Engineer: What is the target, and where does the binder sit?

Analyst: It is an archaeal protein containing a pyridoxamine 5'-phosphate oxidase N-terminal domain. Our nanobody meets a site of helices, strands and loops, mainly through CDR3. All structures and binding outcomes here are computed, not measured.

Engineer: The target sequence is MTFANDKLRNFVKEVSRGIVATIESDGQPHISVKNGRLRRDGTLELWNVFGGETVLNIEANPRVCVTFTDFNEVKGYRFKGLGKIEREGERFTKVKENLARANWVLRALIRVHVKEVTLISQKPDEVNKKIF

The starting nanobody is QVQLQESGGGLVQAGESLRLSCAASGGTSRLNFMGWFRQAPGKEREFVASISLRDGKTYAMDFVKGRFTISRDNSKNTLYLQMNSLKPEDTAVYYCAALVLDFPSFEAEDYLYWGQGTQVTVSS

The predicted pose of the binder on its target:
């Protein structure tokens, strides 16, 4: 049983851009933007097409926080968990081949094993509410 | 919410042409790509062609290369698929679809918004 119901997966798909926070070797926060999907198995799948610093940070410290937010409604979801880097496997290969057909290079997938989901909201009774 | 409505399908003879239209409405500013998929009886939806709403670059499958042309009319928020030299194997329901990803996709599962579909039937 997974928290990744249709409503949540569709919201992530609609927002599409995740704001990804990682931890640098000196403890400094790092933020990047990655397109992503919430899979039915409850993992976040983020597509690393540009850059590499987020990947290096995760390899050294797997703790990540990812938000998907509708900035017009100022609502969304905050996902906390542990990231793994994938450079092989069925999903990686499928996404890589799809992007290569349009001359894009997938450098890695970032797979987040989600430990906690909280709400982002302007409503006092919803803000930071834990839904997983 | 984004709504997509296809039109222009019908019955045609092999070798003839058909032009499909897709009208998009409702919050379309977030869309990055629009495209066409088709589904023949007993088959999965397959990518046909797409166009970037940012720079107009197009993507099409090899099986339609030279026969189908995707385009759009910015002033009317309308997507077109010009289908020439139609073959019986082009018979399918054609779906308009829209994508919010920052890069193109050839996979139906990545497309967020879909029309109801329009039937194209090509007789020999």
């Amino acid at each position: 049983m997974t928290f990744a119901n249709d409503k949540l997966r569709n919201f992530v798909k609609e927002v599409s851009r995740g704001i990804v926070a990682t931890i640098e070797s000196d403890g400094q926060p790092h933020i990047s933007v990655k397109n992503g999907r919430l899979r039915r198995d409850g993992t976040l799948e983020l597509w690393n097409v540009f850059g590499g610093e987020t990947v290096l940070n995760i390899e050294a410290n797997p703790r990540v926080c990812v938000t998907f937010t509708d900035f017009n409604e100022v609502k969304g979801y905050r996902f906390k968990g542990l990231g793994k880097i994938e450079r092989e496997g069925e999903r990686f290969t499928k996404v890589k081949e799809n992007l290569a057909r349009a001359n894009w290079v997938l450098r890695a997938l970032i797979r987040v094993h989600v430990k906690e989901v909280t709400l982002i909201s302007q409503k006092p009774d919803e803000v930071n509410k834990k839904i997983f | 919410q984004v709504q997509l409505q296809e039109s222009g399908g019908g019955l045609v003879q092999a070798g003839e042409s058909l032009r499909l239209s897709c009208a998009a409405s409702g919050g379309t500013s977030r869309l990055n790509f629009m495209g066409w998929f088709r589904q023949a009886p007993g088959k999965e939806r397959e990518f046909v062609a797409s166009i970037s709403l940012r720079d107009g670059k197009t993507y099409a499958m090899d099986f339609v290369k030279g026969r189908f042309t995707i385009s759009r009319d910015n002033s009317k928020n309308t997507l077109y698929l010009q289908m020439n030299s139609l073959k019986p194997e082009d018979t399918a329901v054609y779906y308009c679809a829209a994508l919010v990803l920052d890069f193109p996709s050839f996979e139906a599962e990545d497309y967020l918004y879909w029309g109801q579909g329009t039937q194209v039937t090509v007789s020999s």

How are residues named?

Analyst: Numbering is sequential along each chain, not by an antibody scheme. Changed residues are the nanobody's; their partners are the target's. Each mutant is built on and compared with the reference, the best design so far.

Engineer: What happens with p.Phe106Leu and p.Tyr111Phe in CDR3?

Analyst: Phe106 lies against Asn98, Arg101 and Ala102, while Tyr111 makes a backbone hydrogen bond with Lys13. Predicted binding is much weaker. Leu106 keeps only Arg101, and Phe111 merely grazes Lys13. Lost backbone bonds to Asn98 and Lys13 may contribute.

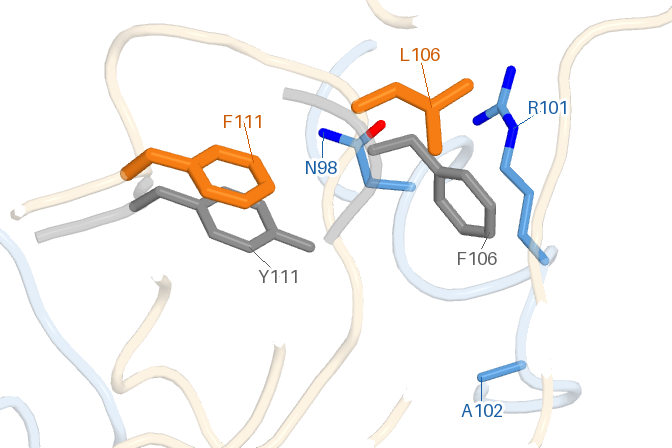
Changes p.Phe106Leu and p.Tyr111Phe near target Asn98, Arg101 and Ala102, with old side chains gray, new ones orange and target residues blue. Only one of the repeated predictions is pictured each time, with dashes for its possible hydrogen bonds; the text goes by what most predictions agree on, which may be fewer bonds.

Engineer: And p.Tyr59Leu with p.Leu112Ala?

Analyst: Tyr59, in CDR2, touches Ala102; Leu112, in CDR3, touches Lys13 and Glu14. The pair is predicted to boost binding and becomes the reference. Both smaller residues keep those partners, and the nanobody's Tyr113 now rests against Glu14. The extra bulk seems dispensable, though the contacts don't clearly explain the gain.

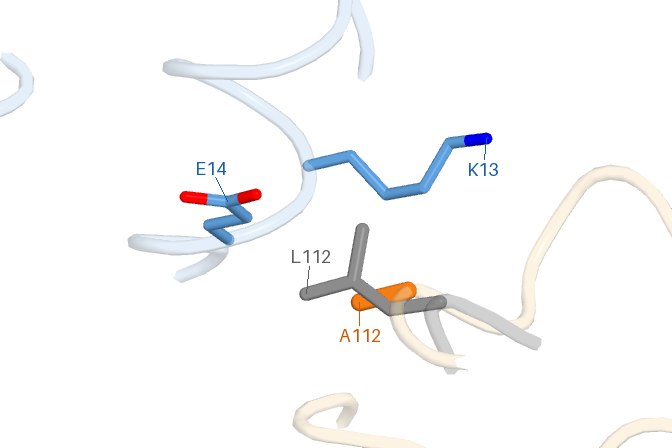
Change p.Leu112Ala beside target Lys13 and Glu14.

Engineer: What about p.Leu59Phe with p.Tyr111Arg?

Analyst: Leu59 meets Ala102, and Tyr111 now just brushes Lys13. Predicted binding is far weaker, and the nanobody cannot be placed reliably. An arginine near Lys13 could be repelled, but that is conjecture.

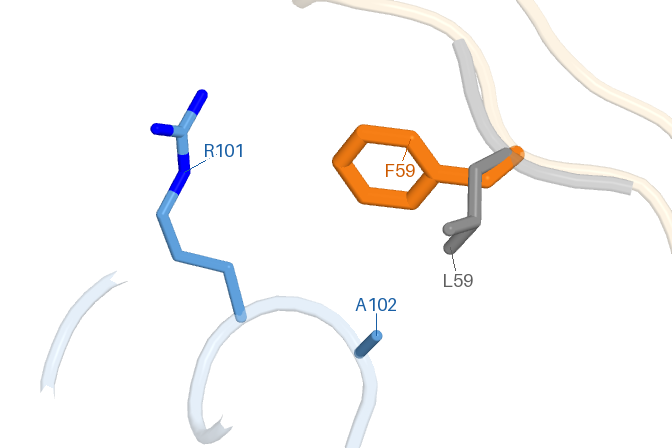
Change p.Leu59Phe, overlaid on the earlier design's pose, near target Arg101 and Ala102.

Engineer: How does p.Asp102Thr fare with p.Phe106Tyr?

Analyst: Asp102, in CDR3, forms a salt bridge with Arg17 and hydrogen bonds with Asn35; Phe106 touches Asn98 and Arg101. This mutant is predicted to diminish binding sharply. Thr102 still bonds to Asn35, but loses the backbone bond and cannot balance Arg17's charge, a plausible cost. Tyr106 retains only Arg101.

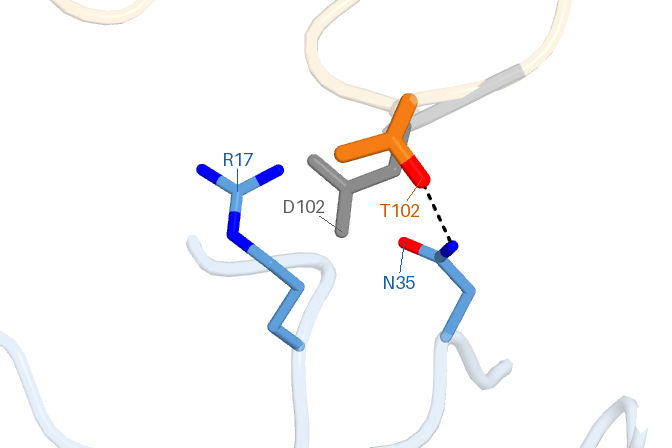
Change p.Asp102Thr with target Arg17 and Asn35.

Engineer: Suppose we combine p.Leu101Ser and p.Phe103Tyr in CDR3.

Analyst: Leu101 lies against Asn35, Arg37 and Trp47. Phe103 sits in a largely hydrophobic patch of Asn35, Trp47, Val49, Leu99 and Trp104. Predicted binding is stronger, so both changes carry forward. Tyr103 keeps the patch, Ser101 makes only glancing contact, and the nanobody's Glu107 gains a salt bridge with Arg91. A small polar residue may suit the surroundings of Asn35 and Arg37, but neither change is isolated.

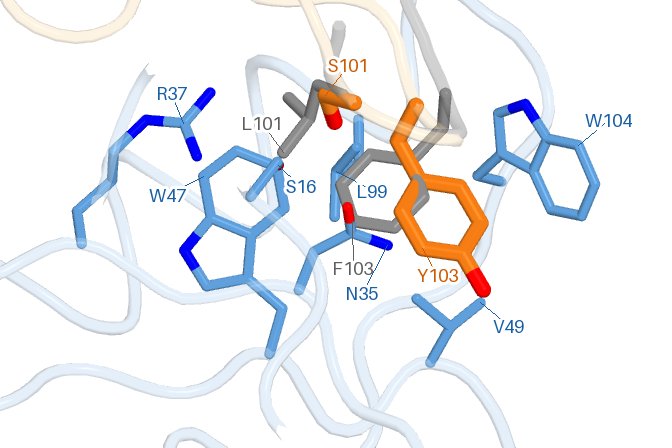
Changes p.Phe103Tyr and p.Leu101Ser among target Ser16, Asn35, Arg37, Trp47, Val49, Leu99 and Trp104.

Engineer: What of p.Tyr103Phe with p.Glu107Arg?

Analyst: Tyr103 occupies that patch, and Glu107 pairs with Arg91 and Lys94. Predicted binding is about the same, so the reference stays. Phe103 trades Asn35 for Phe50. Arg107 touches Asn98 but brings positive charge near Arg91. New contacts elsewhere, including a salt bridge from the nanobody's Arg30 to Asp70, may compensate.

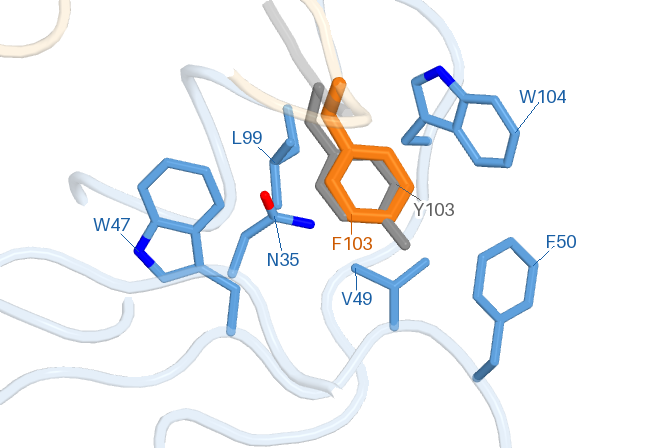
Change p.Tyr103Phe with target Asn35, Trp47, Val49, Phe50, Leu99 and Trp104.

Engineer: And p.Asp102Gly plus p.Glu109Asp?

Analyst: Asp102 holds Arg17 and Asn35. Glu109, also in CDR3, pairs with Arg39 and Arg40 and has a backbone bond with Lys13. Together the changes are predicted to diminish binding. Asp109 still finds positive partners in Arg9, Lys13 and Arg39, whereas Gly102 gives up both salt bridge and hydrogen bonds, making it the likelier cause.

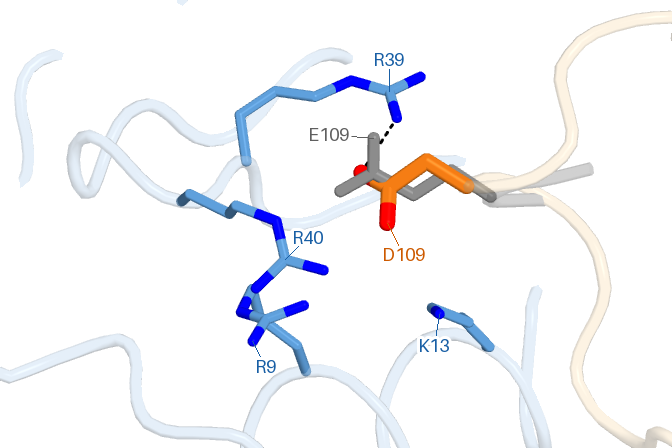
Change p.Glu109Asp among target Arg9, Lys13, Arg39 and Arg40.

Engineer: How about p.Val100Tyr with p.Tyr113His?

Analyst: Val100, in CDR3, touches Glu14 and Ser16 and makes backbone bonds with Ser16 and Arg37. Tyr113 rests on Glu14. Predicted binding is essentially unchanged, and neither is kept. Tyr100 retains only Glu14, which His113 scarcely reaches. A new salt bridge from the nanobody's Asp62 to Arg101 might offset those losses.

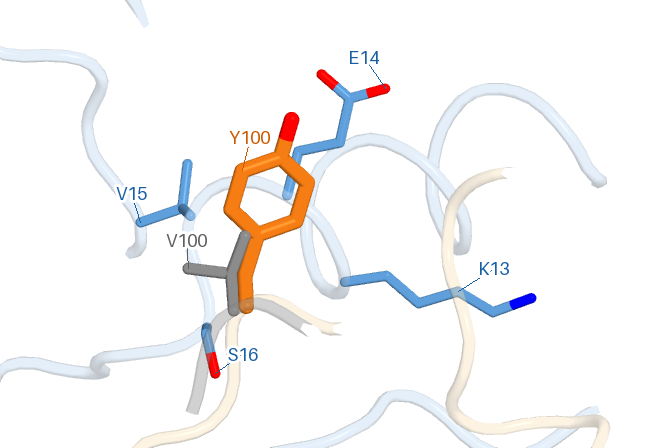
Change p.Val100Tyr beside target Lys13, Glu14, Val15 and Ser16.

Engineer: What do p.Tyr103Glu and p.Phe106His do?

Analyst: Tyr103 covers the hydrophobic patch, and Phe106 meets Asn98 and Arg101. They are predicted to diminish binding greatly, leaving no trustworthy placement. Burying a carboxylate among tryptophan, valine and leucine is probably costly, though the histidine may contribute.

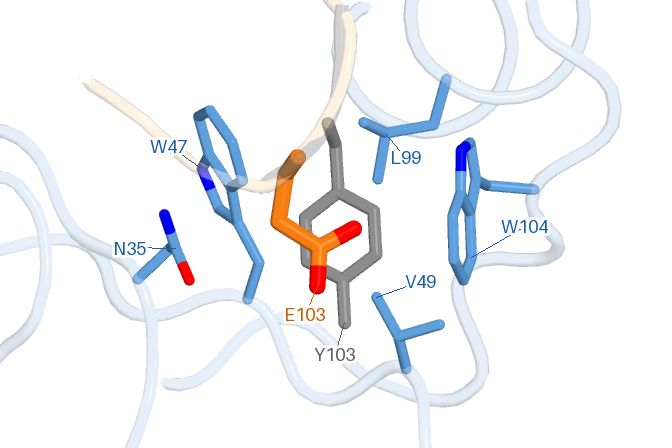
Change p.Tyr103Glu with target Asn35, Trp47, Val49, Leu99 and Trp104.

Engineer: And p.Arg30Leu with p.Val100Glu?

Analyst: Arg30, in CDR1, hydrogen-bonds to Glu14's backbone, and Val100 lies against Glu14 and Ser16. Predicted binding is much weaker, with the complex's arrangement uncertain. Leucine's side chain cannot donate that bond, and Glu100 could be repelled by Glu14.

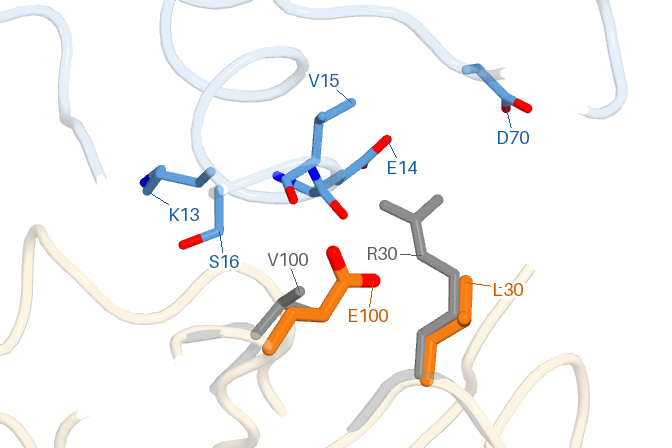
Changes p.Val100Glu and p.Arg30Leu, overlaid on the earlier design's pose, near target Lys13, Glu14, Ser16 and Asp70.

Engineer: What about p.Arg30Tyr and p.Val100Trp at those positions?

Analyst: Again, the old residues meet Glu14, with Val100 also bonding to Ser16 and Arg37. Here predicted binding is weaker. Tyr30 finds no lasting partner, and Trp100 keeps only Glu14. Since Tyr100 shed the same backbone bonds without a net cost, losing Arg30 may matter more.

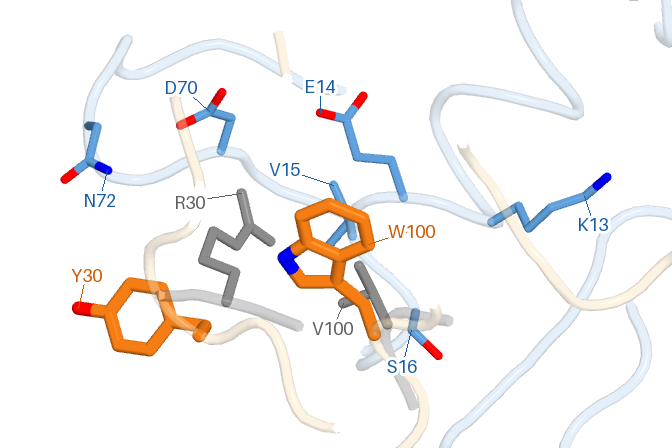
Changes p.Val100Trp and p.Arg30Tyr near target Lys13, Glu14, Ser16, Asp70 and Asn72.

Engineer: How do p.Ser105Gly and p.Phe106Leu fare?

Analyst: Ser105, in CDR3, has no consistent partner, while Phe106 touches Asn98 and Arg101. Predicted binding holds level, and the reference stands. Gly105 stays unengaged and Leu106 touches Asn98. Leucine is tolerated here, so its earlier setback may reflect p.Tyr111Phe or the different background.

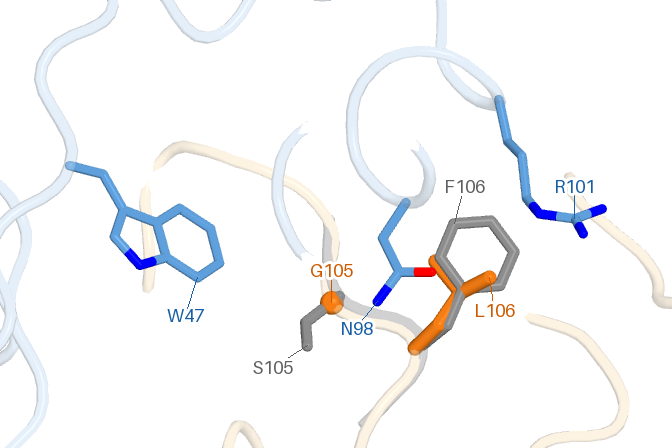
Changes p.Phe106Leu and p.Ser105Gly near target Trp47, Asn98 and Arg101.

Engineer: What happens with p.Leu59Tyr and p.Phe106Asn?

Analyst: Leu59 touches Ala102, and Phe106 lies against Asn98 and Arg101. This combination is predicted to boost binding and becomes the reference. The restored Tyr59 reaches Arg101 as well as Ala102. Asn106 keeps Arg101 and makes a backbone bond with Asn98. Either could improve the fit along this helix.

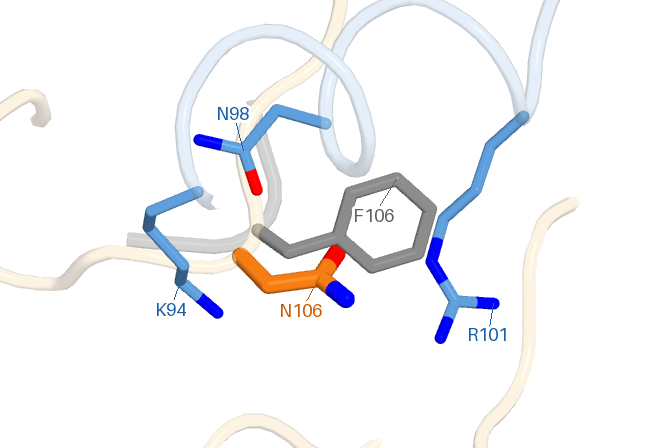
Change p.Phe106Asn beside target Lys94, Asn98 and Arg101.

Engineer: And p.Ser105Arg with p.Asp110Thr?

Analyst: Ser105 now hydrogen-bonds to Asn98. Asp110, in CDR3, touches Trp47, makes a backbone bond with Arg37 and pairs with Arg39. Predicted binding is far weaker, and no dependable arrangement emerges. Removing an acid while adding a base probably suits this arginine-rich surface poorly.

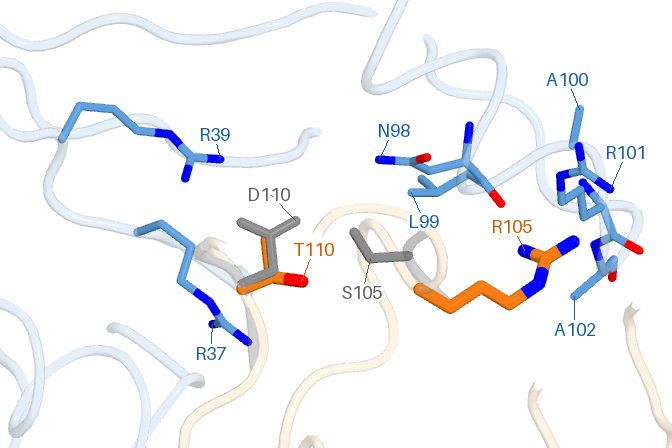
Changes p.Asp110Thr and p.Ser105Arg, overlaid on the earlier design's pose, near target Arg37, Arg39, Asn98 and Arg101.

Engineer: What about p.Arg30Tyr with p.Tyr103Leu?

Analyst: Arg30 bonds to Glu14's backbone, and Tyr103 spans the hydrophobic patch. The pair is predicted to diminish binding. Tyr30 is again unengaged, Leu103 loses Asn35 and Leu99, and the nanobody's Val100 loses its backbone bonds. Leucine may fill the patch less well than a ring, though losing Arg30 could suffice.

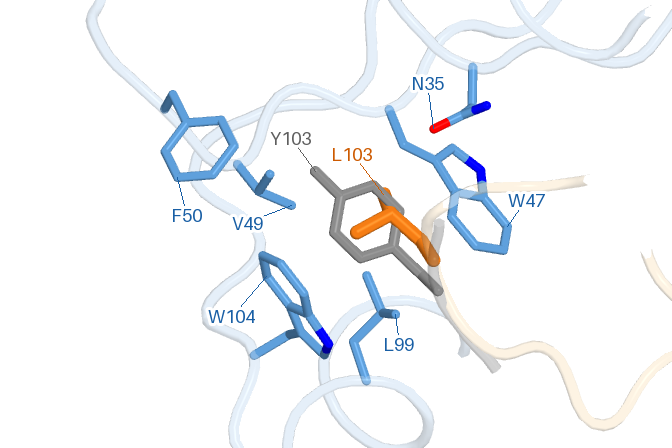
Change p.Tyr103Leu with target Asn35, Trp47, Val49, Phe50, Leu99 and Trp104.

Engineer: And p.Asn106Gly with p.Glu109Trp?

Analyst: Asn106 engages Asn98 and Arg101, while Glu109 pairs with Arg40. Predicted binding is much weaker. The nanobody shifts position, Gly106 only skims the helix, and Trp109 lies against Arg9, Lys13 and Arg37. Trading an acid for a bulky ring among positive residues, or loosening the loop with glycine, could be responsible.

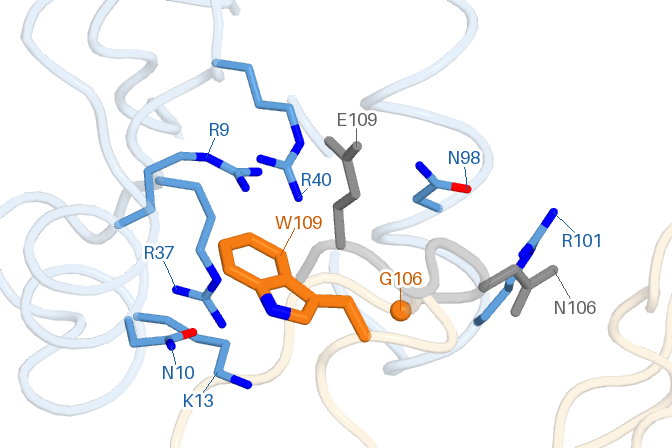
Changes p.Glu109Trp and p.Asn106Gly near target Arg9, Lys13, Arg37, Arg40, Asn98 and Arg101.

Engineer: How does p.Tyr103Phe do with p.Asn106Phe?

Analyst: Tyr103 sits in the patch, and Asn106 meets Asn98 and Arg101. Predicted binding barely moves, so the reference stays. Phe103 loses Asn35 and Trp47 but gains Phe50, and Phe106 touches Asn98 and Arg101. Apparently neither Tyr103's hydroxyl nor Asn106's amide is essential.

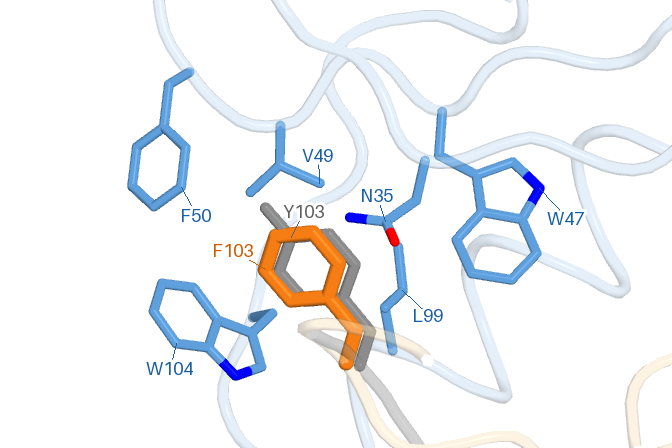
Change p.Tyr103Phe among target Asn35, Trp47, Val49, Phe50, Leu99 and Trp104.

Engineer: Which design is best overall?

Analyst: The reference reached with p.Leu59Tyr and p.Phe106Asn. It differs from the start by p.Leu101Ser, p.Phe103Tyr, p.Phe106Asn and p.Leu112Ala. Its predicted binding is far stronger, and its interface is modelled with confidence.

Its sequence is QVQLQESGGGLVQAGESLRLSCAASGGTSRLNFMGWFRQAPGKEREFVASISLRDGKTYAMDFVKGRFTISRDNSKNTLYLQMNSLKPEDTAVYYCAALVSDYPSNEAEDYAYWGQGTQVTVSS

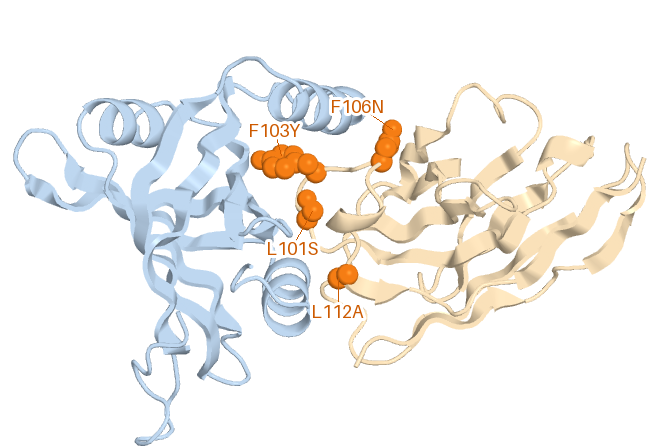
The whole final complex, target pale blue and nanobody pale orange, with side chains that differ from the start as orange spheres.

Engineer: So what does this target want from a binder?

Analyst: Changes came in pairs, so individual roles are inferred. The predictions favor an aromatic ring, tyrosine or phenylalanine, at binder position 103, against the target's Trp47, Val49, Leu99 and Trp104. Around it they favor acids facing arginines: Asp102 toward Arg17, Glu109 toward Arg40 and Asp110 toward Arg39. Glu107 pairs with Arg91 but seems more negotiable.

They also favor keeping the binder's Arg30 for Glu14's backbone, Val100 beside Ser16, Tyr59 against Arg101 and Ala102, and Tyr111, whose replacements both accompanied large setbacks. Small residues suffice at binder positions 101 and 112, and asparagine or phenylalanine serves at 106. The predictions argue against acids at 100 or 103, arginine at 105 or 111, and removing the charge at 30, 102, 109 or 110.